Heavy- and light-chain mutations in an antibody Fv against a Methanosarcina FKBP-type prolyl isomerase

The most distinctive residue of this site is a glutamate that directly follows a pair of prolines. It belongs to a striking pattern, in which every third residue along one stretch of the chain is a glutamate. The target is an FKBP-type peptidyl-prolyl cis-trans isomerase from Methanosarcina, an enzyme family that speeds the flipping of peptide bonds preceding proline, and the sequence may be one domain of it.

Target sequence: MECGKEKKKILKIAPEEAYGEYKDYLVQKIPLLRLELSEPPEAGERIITPGGKEVKVLDSTETCAILDFNHELAGKTLILEIKLVSIVSKPEI

The glutamate is E42, after P40 and P41, and its acidic companions are E36, E39 and E45. Beside them lie greasy surfaces: L35 and L37 on one side, and I47 and I48 in the strand that follows. A binder therefore meets negative charge and hydrophobic patches side by side.

The binder is an antibody Fv, a heavy-chain and a light-chain variable domain, each numbered sequentially along the chain as shown.

Starting design: VH: EVHLVESGGGLVQPGRSLRLSCAASGFTVSDYRMHWVRQAPGKGLEWVSDIKAGTDSTGYADSVKGRFTVSRDNAKNSLYLQMNSLRGEDTAIYYCAKRGYLAFGGPKTQVDVWGQGTTVTVSS VL: DIQMTQSPILLSASVGDRVTITCRASQSISSYLNWYQQRTNGSPRLLIYAASRLASGVPSRFSGSGSGTDFTLTINSLQPDDEADYYCQQVYTSRPWTFGAGTRLEIK

Folding the sequences together gives this model.
Amino acid sequence: MECGKEKKKILKIAPEEAYGEYKDYLVQKIPLLRLELSEPPEAGERIITPGGKEVKVLDSTETCAILDFNHELAGKTLILEIKLVSIVSKPEI
Amino acid sequence: EVHLVESGGGLVQPGRSLRLSCAASGFTVSDYRMHWVRQAPGKGLEWVSDIKAGTDSTGYADSVKGRFTVSRDNAKNSLYLQMNSLRGEDTAIYYCAKRGYLAFGGPKTQVDVWGQGTTVTVSS
Amino acid sequence: DIQMTQSPILLSASVGDRVTITCRASQSISSYLNWYQQRTNGSPRLLIYAASRLASGVPSRFSGSGSGTDFTLTINSLQPDDEADYYCQQVYTSRPWTFGAGTRLEIK
Repeated sequence: MECGKEKKKILKIAPEEAYGEYKDYLVQKIPLLRLELSEPPEAGERIITPGGKEVKVLDSTETCAILDFNHELAGKTLILEIKLVSIVSKPEI
Repeated sequence: EVHLVESGGGLVQPGRSLRLSCAASGFTVSDYRMHWVRQAPGKGLEWVSDIKAGTDSTGYADSVKGRFTVSRDNAKNSLYLQMNSLRGEDTAIYYCAKRGYLAFGGPKTQVDVWGQGTTVTVSS
Repeated sequence: DIQMTQSPILLSASVGDRVTITCRASQSISSYLNWYQQRTNGSPRLLIYAASRLASGVPSRFSGSGSGTDFTLTINSLQPDDEADYYCQQVYTSRPWTFGAGTRLEIK
């Protein structure tokens, strides 16, 4: 048997076993005055917080931003293709 | 670490076309609003074009509208500027730039990144 | 389009001086005003954003103030490395973003 070469395995990982469900309460409407942004926010753009986390803008008004604090993969089923390229007699971690 | 590298500049005759490239590393180009800004010799900065994150909506300065097209290739993580019907007044150093939004003084990471520029000379 | 009127066009000063550059918008831009430095043969470098916030790595001798239509950049205790062109930029409206015409700061 030509072990591991060109072999592929498809895994489906449900949201609860990956990055969790999408959570509506992590979508928040925050006044622009409290954000002190460098530019007016636009939908689809990302805001960088002081901790370095990137938060997506879903929408904005003249006074507020609608921000999504969910992980970008929240609520998604992951489909992983695992390919074993070679077996070198035992690297396991 | 975030880097932008422009290329594709050169000497070109009026009426011809040229395509500029901007290769991005350290971030995903489709996640950010990307800009082209130019600077004619001895002159100030002039905004040329942008492309929005997510929707790929594009915008152009009046001086280039109808002649220039901005685009990106997500597979190559690159931004492009197609410049058609070039004129002498298009002679400039062309910069690509990434803009990020900072909140509350922001992190110490780079959120305003410019490349080194690529020079376009339109001359007969 | 929002016009940005920057003054002076040329400023000459000595090391240790305090200098002020002004920028006026043709309409209110709230505090959505950036200041850039560009040294000879260099790319633009962000100094100030949101009118008054210091960008990362910028010395505290740089400061910005203003809101609405009138903005200033102040450099305290001028250093030789401050010789450059300075630009304001409004980012209140996109398409276009507009820059001031620039100020050349020369060090005697």

The modelling could not place this antibody on the target with any certainty, so its contacts cannot be read. Everything below, structures and outcomes alike, was computed from predicted complexes judged at the binding interface, and nothing was measured.

The opening variant carried two mutations in the third heavy-chain loop (CDR-H3), Y101R and F104W. It was a far better predicted binder than the starting design and became the reference. R101 lay against the target's I48 and formed a salt bridge with E54. W104 packed on I30, L35, T49, P50 and F69, and its side chain hydrogen-bonded to the backbone of R34. A large aromatic among hydrophobic residues and a positive charge facing a glutamate both plausibly helped, but the two shares cannot be separated.

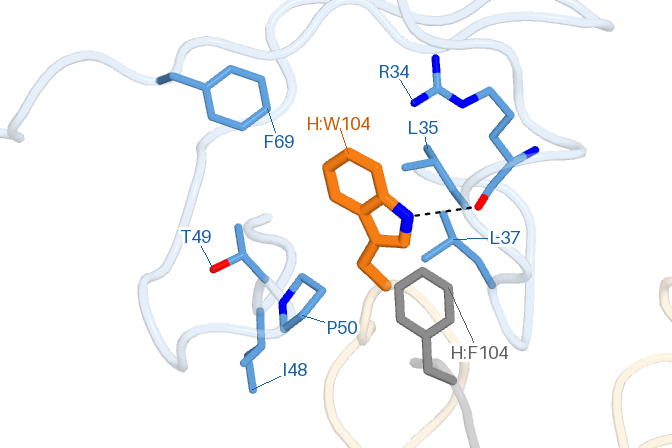
Heavy-chain F104W, old side chain gray and new one orange, with target residues R34, L35, L37, I48, T49, P50 and F69 in blue; the old binder is laid onto the new pose. In every panel, a dashed line is a polar contact in that particular model; the text goes by what most predictions agree on, which may be fewer bonds.

Next came two light-chain mutations, Y49F in the framework and Y92W in CDR-L3. Together they were predicted to be harmless, neither helping nor hurting, and the reference stayed. F49 kept the contact with S38 that Y49 had made, so the lost hydroxyl probably mattered little. W92 turned a marginal touch on P40 and E62 into real packing, yet that brought no predicted gain.

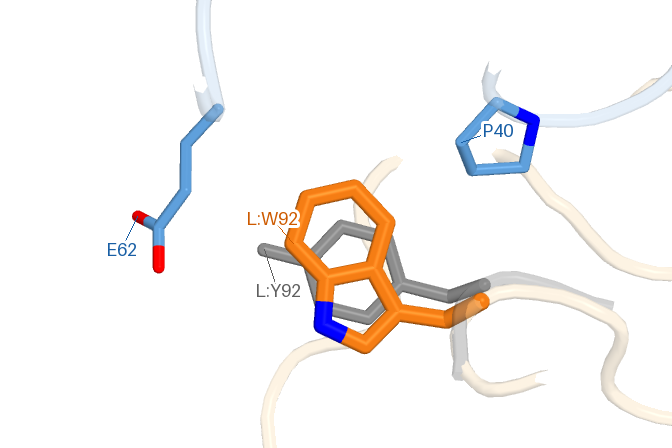
Light-chain Y92W, with target residues P40 and E62.

Another variant paired heavy-chain G106A, in CDR-H3, with light-chain Y32V, in CDR-L1. It came out far behind the reference, which was kept. In the reference, Y32 packed on S38, E39 and P40, while G106 only grazed L35 and E36. The variant had no trustworthy pose, so no replacement contacts can be described. Valine lacks tyrosine's aromatic ring, which may have cost the light chain its hold, though G106A could share the blame.

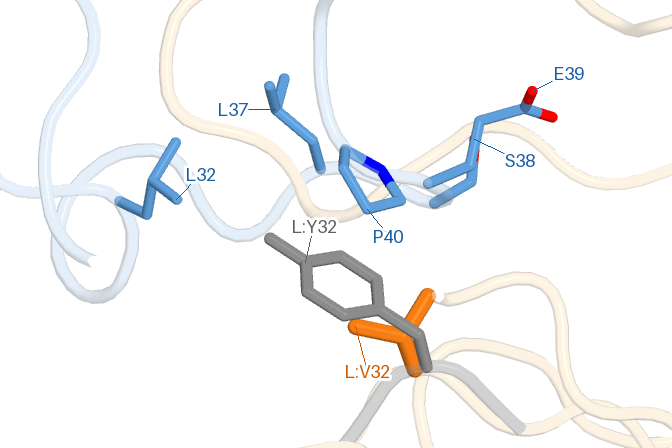
Light-chain Y32V, with target residues L32, L37, S38, E39 and P40; the variant is laid onto the earlier design's pose.

The same tyrosine was changed again, to lysine, alongside heavy-chain G105D in CDR-H3. This pair was predicted to be strongly harmful, and the reference held. K32 hydrogen-bonded to the backbone of L37 and still packed on S38 and E39, but lost P40. D105 gave up the backbone-to-backbone hydrogen bond that G105 had shared with L35, keeping only slight contact with E36 and P50. Elsewhere, heavy-chain K52 gained packing on E42 and Q110 a hydrogen bond to S38, while R33 lost its salt bridge with E45. Losing that charge pairing may have contributed.

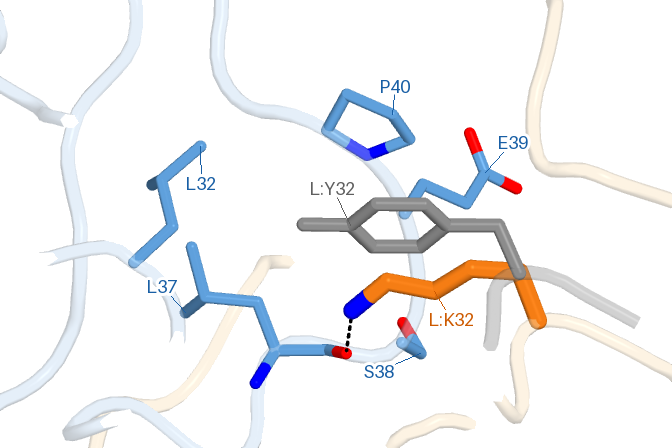
Light-chain Y32K, with target residues L32, L37, S38, E39 and P40.

Two CDR-H3 mutations followed, L102F and W104L. The variant was a far poorer predicted binder, and the reference did not change. L102 had packed on E39, P41 and I47 and shared a backbone hydrogen bond with I48; W104 had the broad contacts already described. Neither set could be traced in the variant, whose placement was uncertain. Leucine is smaller than tryptophan and has no ring, so it probably filled the hydrophobic patch less well, but L102F changed at the same time.

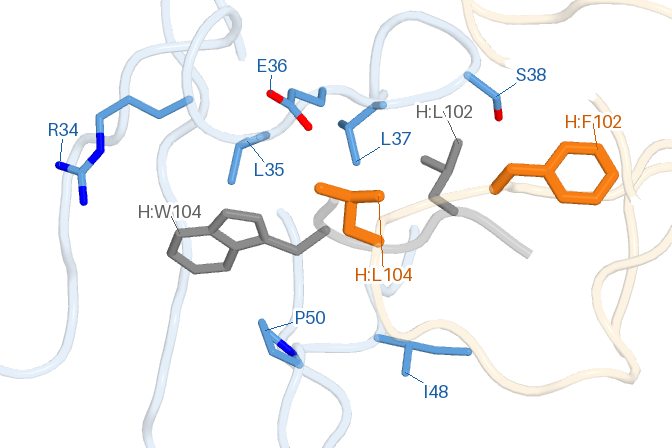
Heavy-chain W104L and L102F, with target residues R34, L35, E36, L37, S38, I48 and P50; the variant is laid onto the earlier design's pose.

Still in CDR-H3, A103V was combined with K108H. This variant came out ahead in the prediction and became the new reference. A103 had made only slight contacts with L35, E36, L37, I47 and I48, whereas V103 packed firmly on I48. H108 gave up a marginal touch on P50, and the neighbouring L102 gained packing on E45. The likeliest reason is valine's larger hydrophobic side chain meeting an isoleucine, although K108H was never tested apart from it.

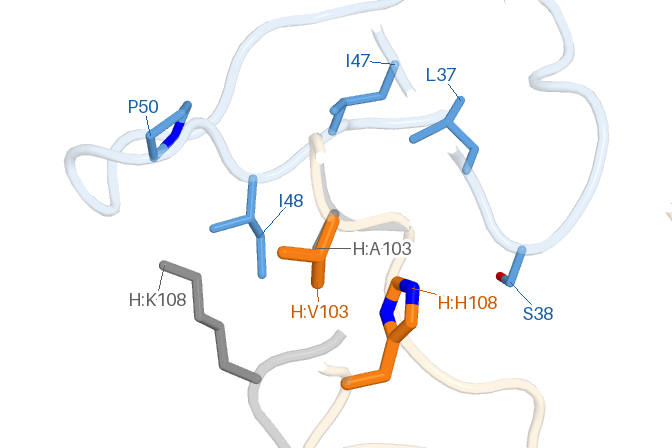
Heavy-chain A103V and K108H, with target residues L37, S38, I47, I48 and P50.

A triple variant joined heavy-chain R33K in CDR-H1 and L102F in CDR-H3 with light-chain S94T in CDR-L3. It was a poorer predicted binder, so its mutations were dropped. K33 kept the salt bridge with E42 but lost the one R33 had made with E45. F102 retained the contacts of L102 and added L37, and T94 preserved the hydrogen bond to E42. The missing charge pairing is a reasonable suspect.

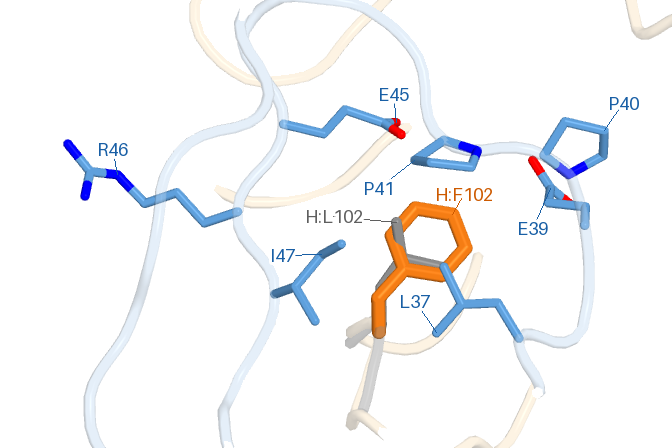
Heavy-chain L102F, with target residues L37, E39, P40, P41, E45, R46 and I47.

Two light-chain tyrosines were then replaced together, Y32T and Y92H. The variant fell behind the reference, which remained in place. T32 lost the packing on S38, E39 and P40, and H92 lost the slight contacts with P40 and E62. The heavy chain suffered as well: R33 no longer bridged E45, K52 no longer bridged E42, and V103 left I48. Threonine's small side chain probably could not replace the tyrosine ring.

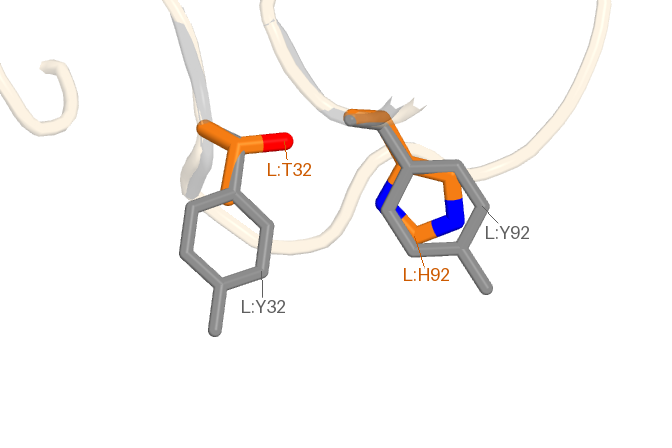
Light-chain Y32T and Y92H, with the old binder laid onto the new pose; no target residue is close enough to be drawn.

L102F returned with a different partner, G105N, both in CDR-H3. The prediction put this variant far behind, and the reference stood. The contacts offer no explanation: F102 kept everything L102 had touched and added L37, while N105 preserved the backbone hydrogen bond with L35.

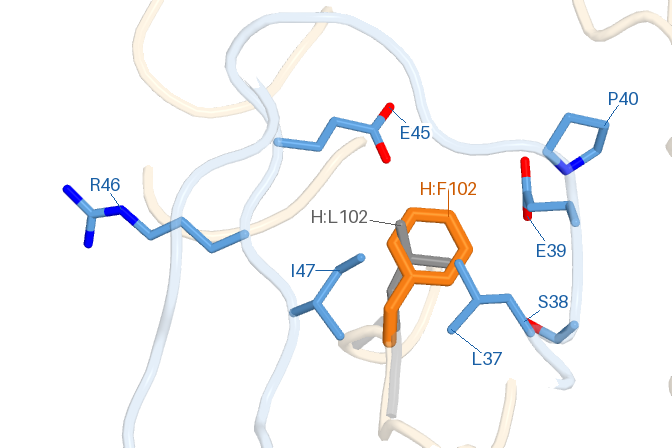
Heavy-chain L102F, with target residues L37, S38, E39, P40, E45, R46 and I47.

Tryptophan was tried in two places at once, heavy-chain K52W in CDR-H2 and light-chain Y32W in CDR-L1. The combination was predicted to be harmful and was not adopted. W32 kept the contacts of Y32 and added L32 and L37. W52 packed on E42 and E45 but, being uncharged, lost the salt bridge K52 had made with E42. R33 exchanged its bridge to E42 for one to E39, while Q110 and light-chain Y92 gained hydrogen bonds to S38 and E62. Less positive charge beside E42 may have outweighed the extra packing.

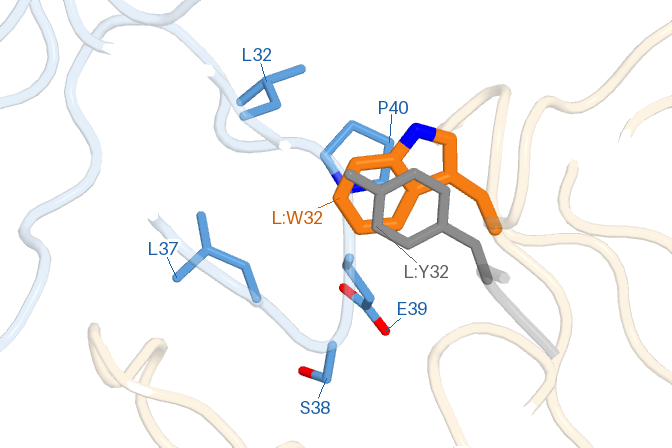
Light-chain Y32W, with target residues L32, L37, S38, E39 and P40.

Three CDR-H3 mutations came together in the next variant: L102D, W104I and G105Y. It was a far poorer predicted binder, leaving the reference as it was. Its pose was too uncertain to show any replacement contacts for the three residues. Aspartate would put a negative charge where L102 had packed near E39 and E45, and isoleucine lacks tryptophan's ring. Either could have hurt, and nothing here separates them from G105Y.

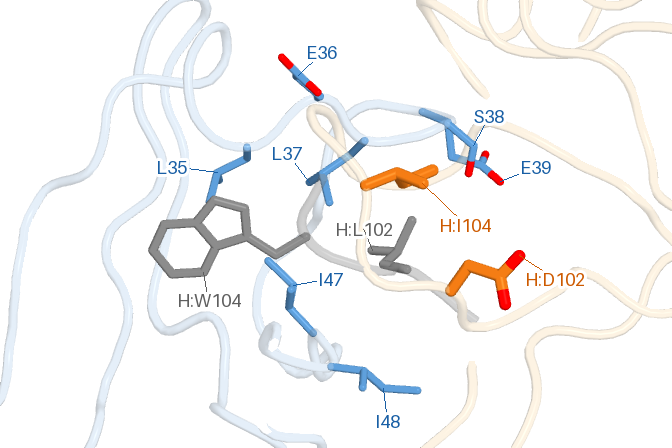
Heavy-chain W104I and L102D, with target residues L35, E36, L37, S38, E39, I47 and I48; the variant is laid onto the earlier design's pose.

Two heavy-chain arginines were exchanged for uncharged residues, R33Q in CDR-H1 and R101N in CDR-H3. The variant came out behind, and the reference was retained. Q33 only brushed E39 and E45 where R33 had bridged E42 and E45. N101 still packed on I48 but lost the salt bridge with E54. The shared loss of positive charge facing glutamates fits the outcome.

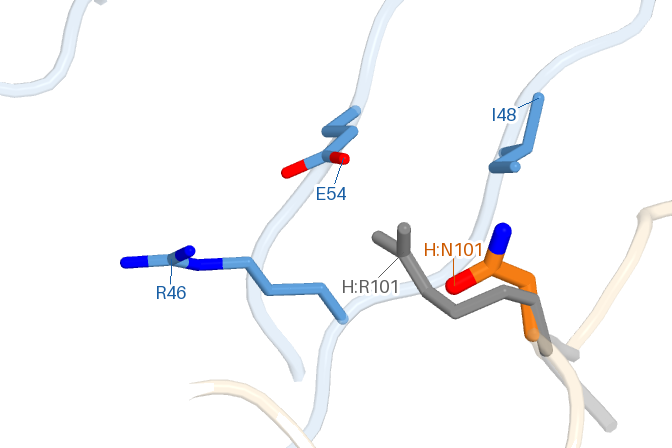
Heavy-chain R101N, with target residues R46, I48 and E54.

Another triple variant carried heavy-chain D31E in CDR-H1, heavy-chain G100T in CDR-H3 and light-chain S30G in CDR-L1. It was a better predicted binder and replaced the reference. D31 had made no lasting contact; E31 packed on R46, shared a backbone hydrogen bond with it, and formed salt bridges with R46 and K56. T100 packed on I48, whereas G30 touched nothing, as S30 had before it. The whole pose shifted: Y32 of the heavy chain reached R46 and A53 reached E42 and E45, while R33 lost its bridge to E45, K52 its bridge to E42, and R101 its packing on I48. Glutamate's negative charge suits that basic pair, but the shift prevents crediting D31E alone.

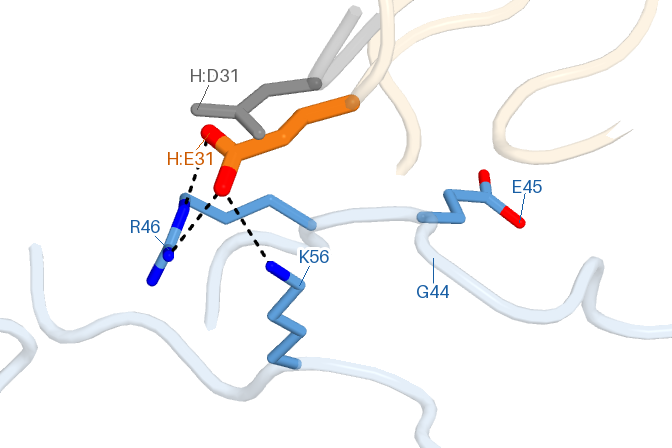
Heavy-chain D31E, with target residues G44, E45, R46 and K56; the old binder is laid onto the new pose.

On this new reference, R99L and W104V were made in CDR-H3. The pair was predicted to be severely harmful and was rejected. R99 had bridged E39, E42 and E45, and W104 had packed on L35, T49, P50, L67 and F69 while hydrogen-bonding to the backbone of R34. No dependable pose remained to show what took their place. Leucine cannot pair with glutamates and valine has no ring, so either loss could be responsible.

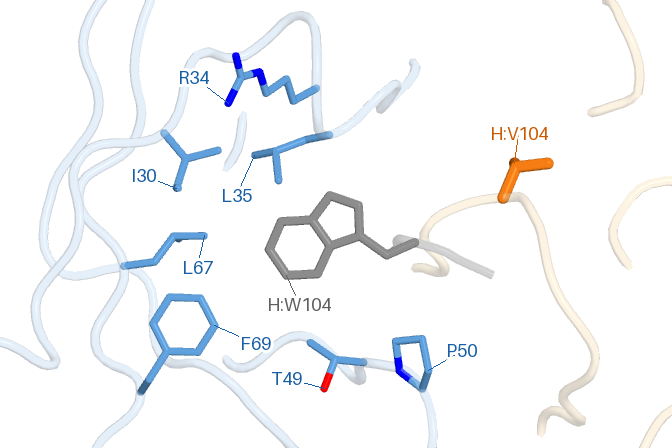
Heavy-chain W104V, with target residues I30, R34, L35, T49, P50, L67 and F69; the variant is laid onto the earlier design's pose.

G105E and V111I, again in CDR-H3, formed the next variant. It was predicted to be neutral, so the reference was kept. E105 packed on P50, which G105 had only grazed, and R33 gained packing on E42. Residue 111 made no lasting contact before or after. The added contacts evidently carried little predicted benefit.

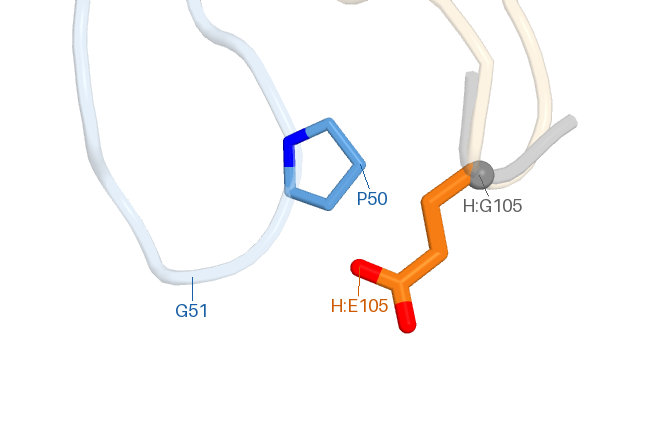
Heavy-chain G105E, with target residues P50 and G51.

The overall best was therefore the variant with D31E, G100T and S30G, built on the earlier Y101R, F104W, A103V and K108H. It was a far better predicted binder than the starting design, with a confidently modelled interface.

Final design: VH: EVHLVESGGGLVQPGRSLRLSCAASGFTVSEYRMHWVRQAPGKGLEWVSDIKAGTDSTGYADSVKGRFTVSRDNAKNSLYLQMNSLRGEDTAIYYCAKRTRLVWGGPHTQVDVWGQGTTVTVSS VL: DIQMTQSPILLSASVGDRVTITCRASQSIGSYLNWYQQRTNGSPRLLIYAASRLASGVPSRFSGSGSGTDFTLTINSLQPDDEADYYCQQVYTSRPWTFGAGTRLEIK

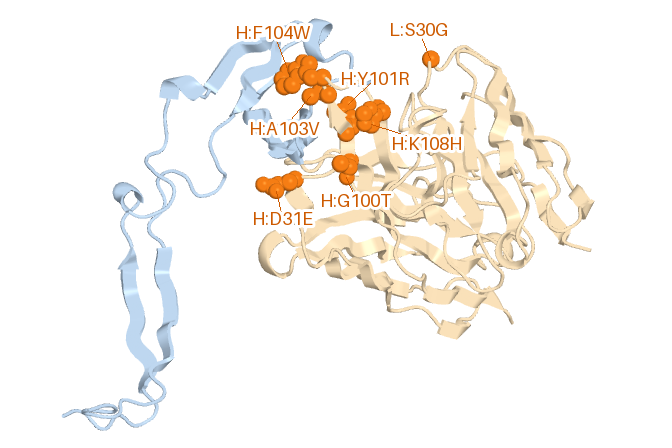
The whole final complex, target pale blue and binder pale orange, with side chains that differ from the start shown as orange spheres.

What this target wants, as far as the predictions go, is positive charge over its glutamates and a large aromatic in its hydrophobic patch. In the final model, heavy-chain R99 bridged E39, E42 and E45, R33 bridged E42, and R101 bridged E45. The predictions favor keeping all three basic: variants that neutralized any of them did worse, though always with other mutations present, and even lysine at 33 appeared in a losing combination.

Heavy-chain position 104 favors tryptophan. Leucine, isoleucine and valine each appeared in variants that fell far behind, again never alone. Position 103 seems to suit a modest hydrophobic such as valine, near L35, L37 and I47. At 102, leucine is the safer choice: phenylalanine was in three losing variants and aspartate in one, although the contacts do not show why phenylalanine should hurt. At 31, glutamate matches the basic R46 and K56.

On the light chain, tyrosine at 32 is favored, since valine, lysine, threonine and tryptophan all appeared in poorer variants. Position 92 tolerated tryptophan, while histidine occurred only in a losing pair. Heavy-chain G105 calls for caution: aspartate, asparagine and tyrosine accompanied large predicted losses, and glutamate was neutral in the later pose. Above all, the predictions advise against trading arginines for uncharged residues near the glutamates, or shrinking the tryptophan that fills the hydrophobic patch.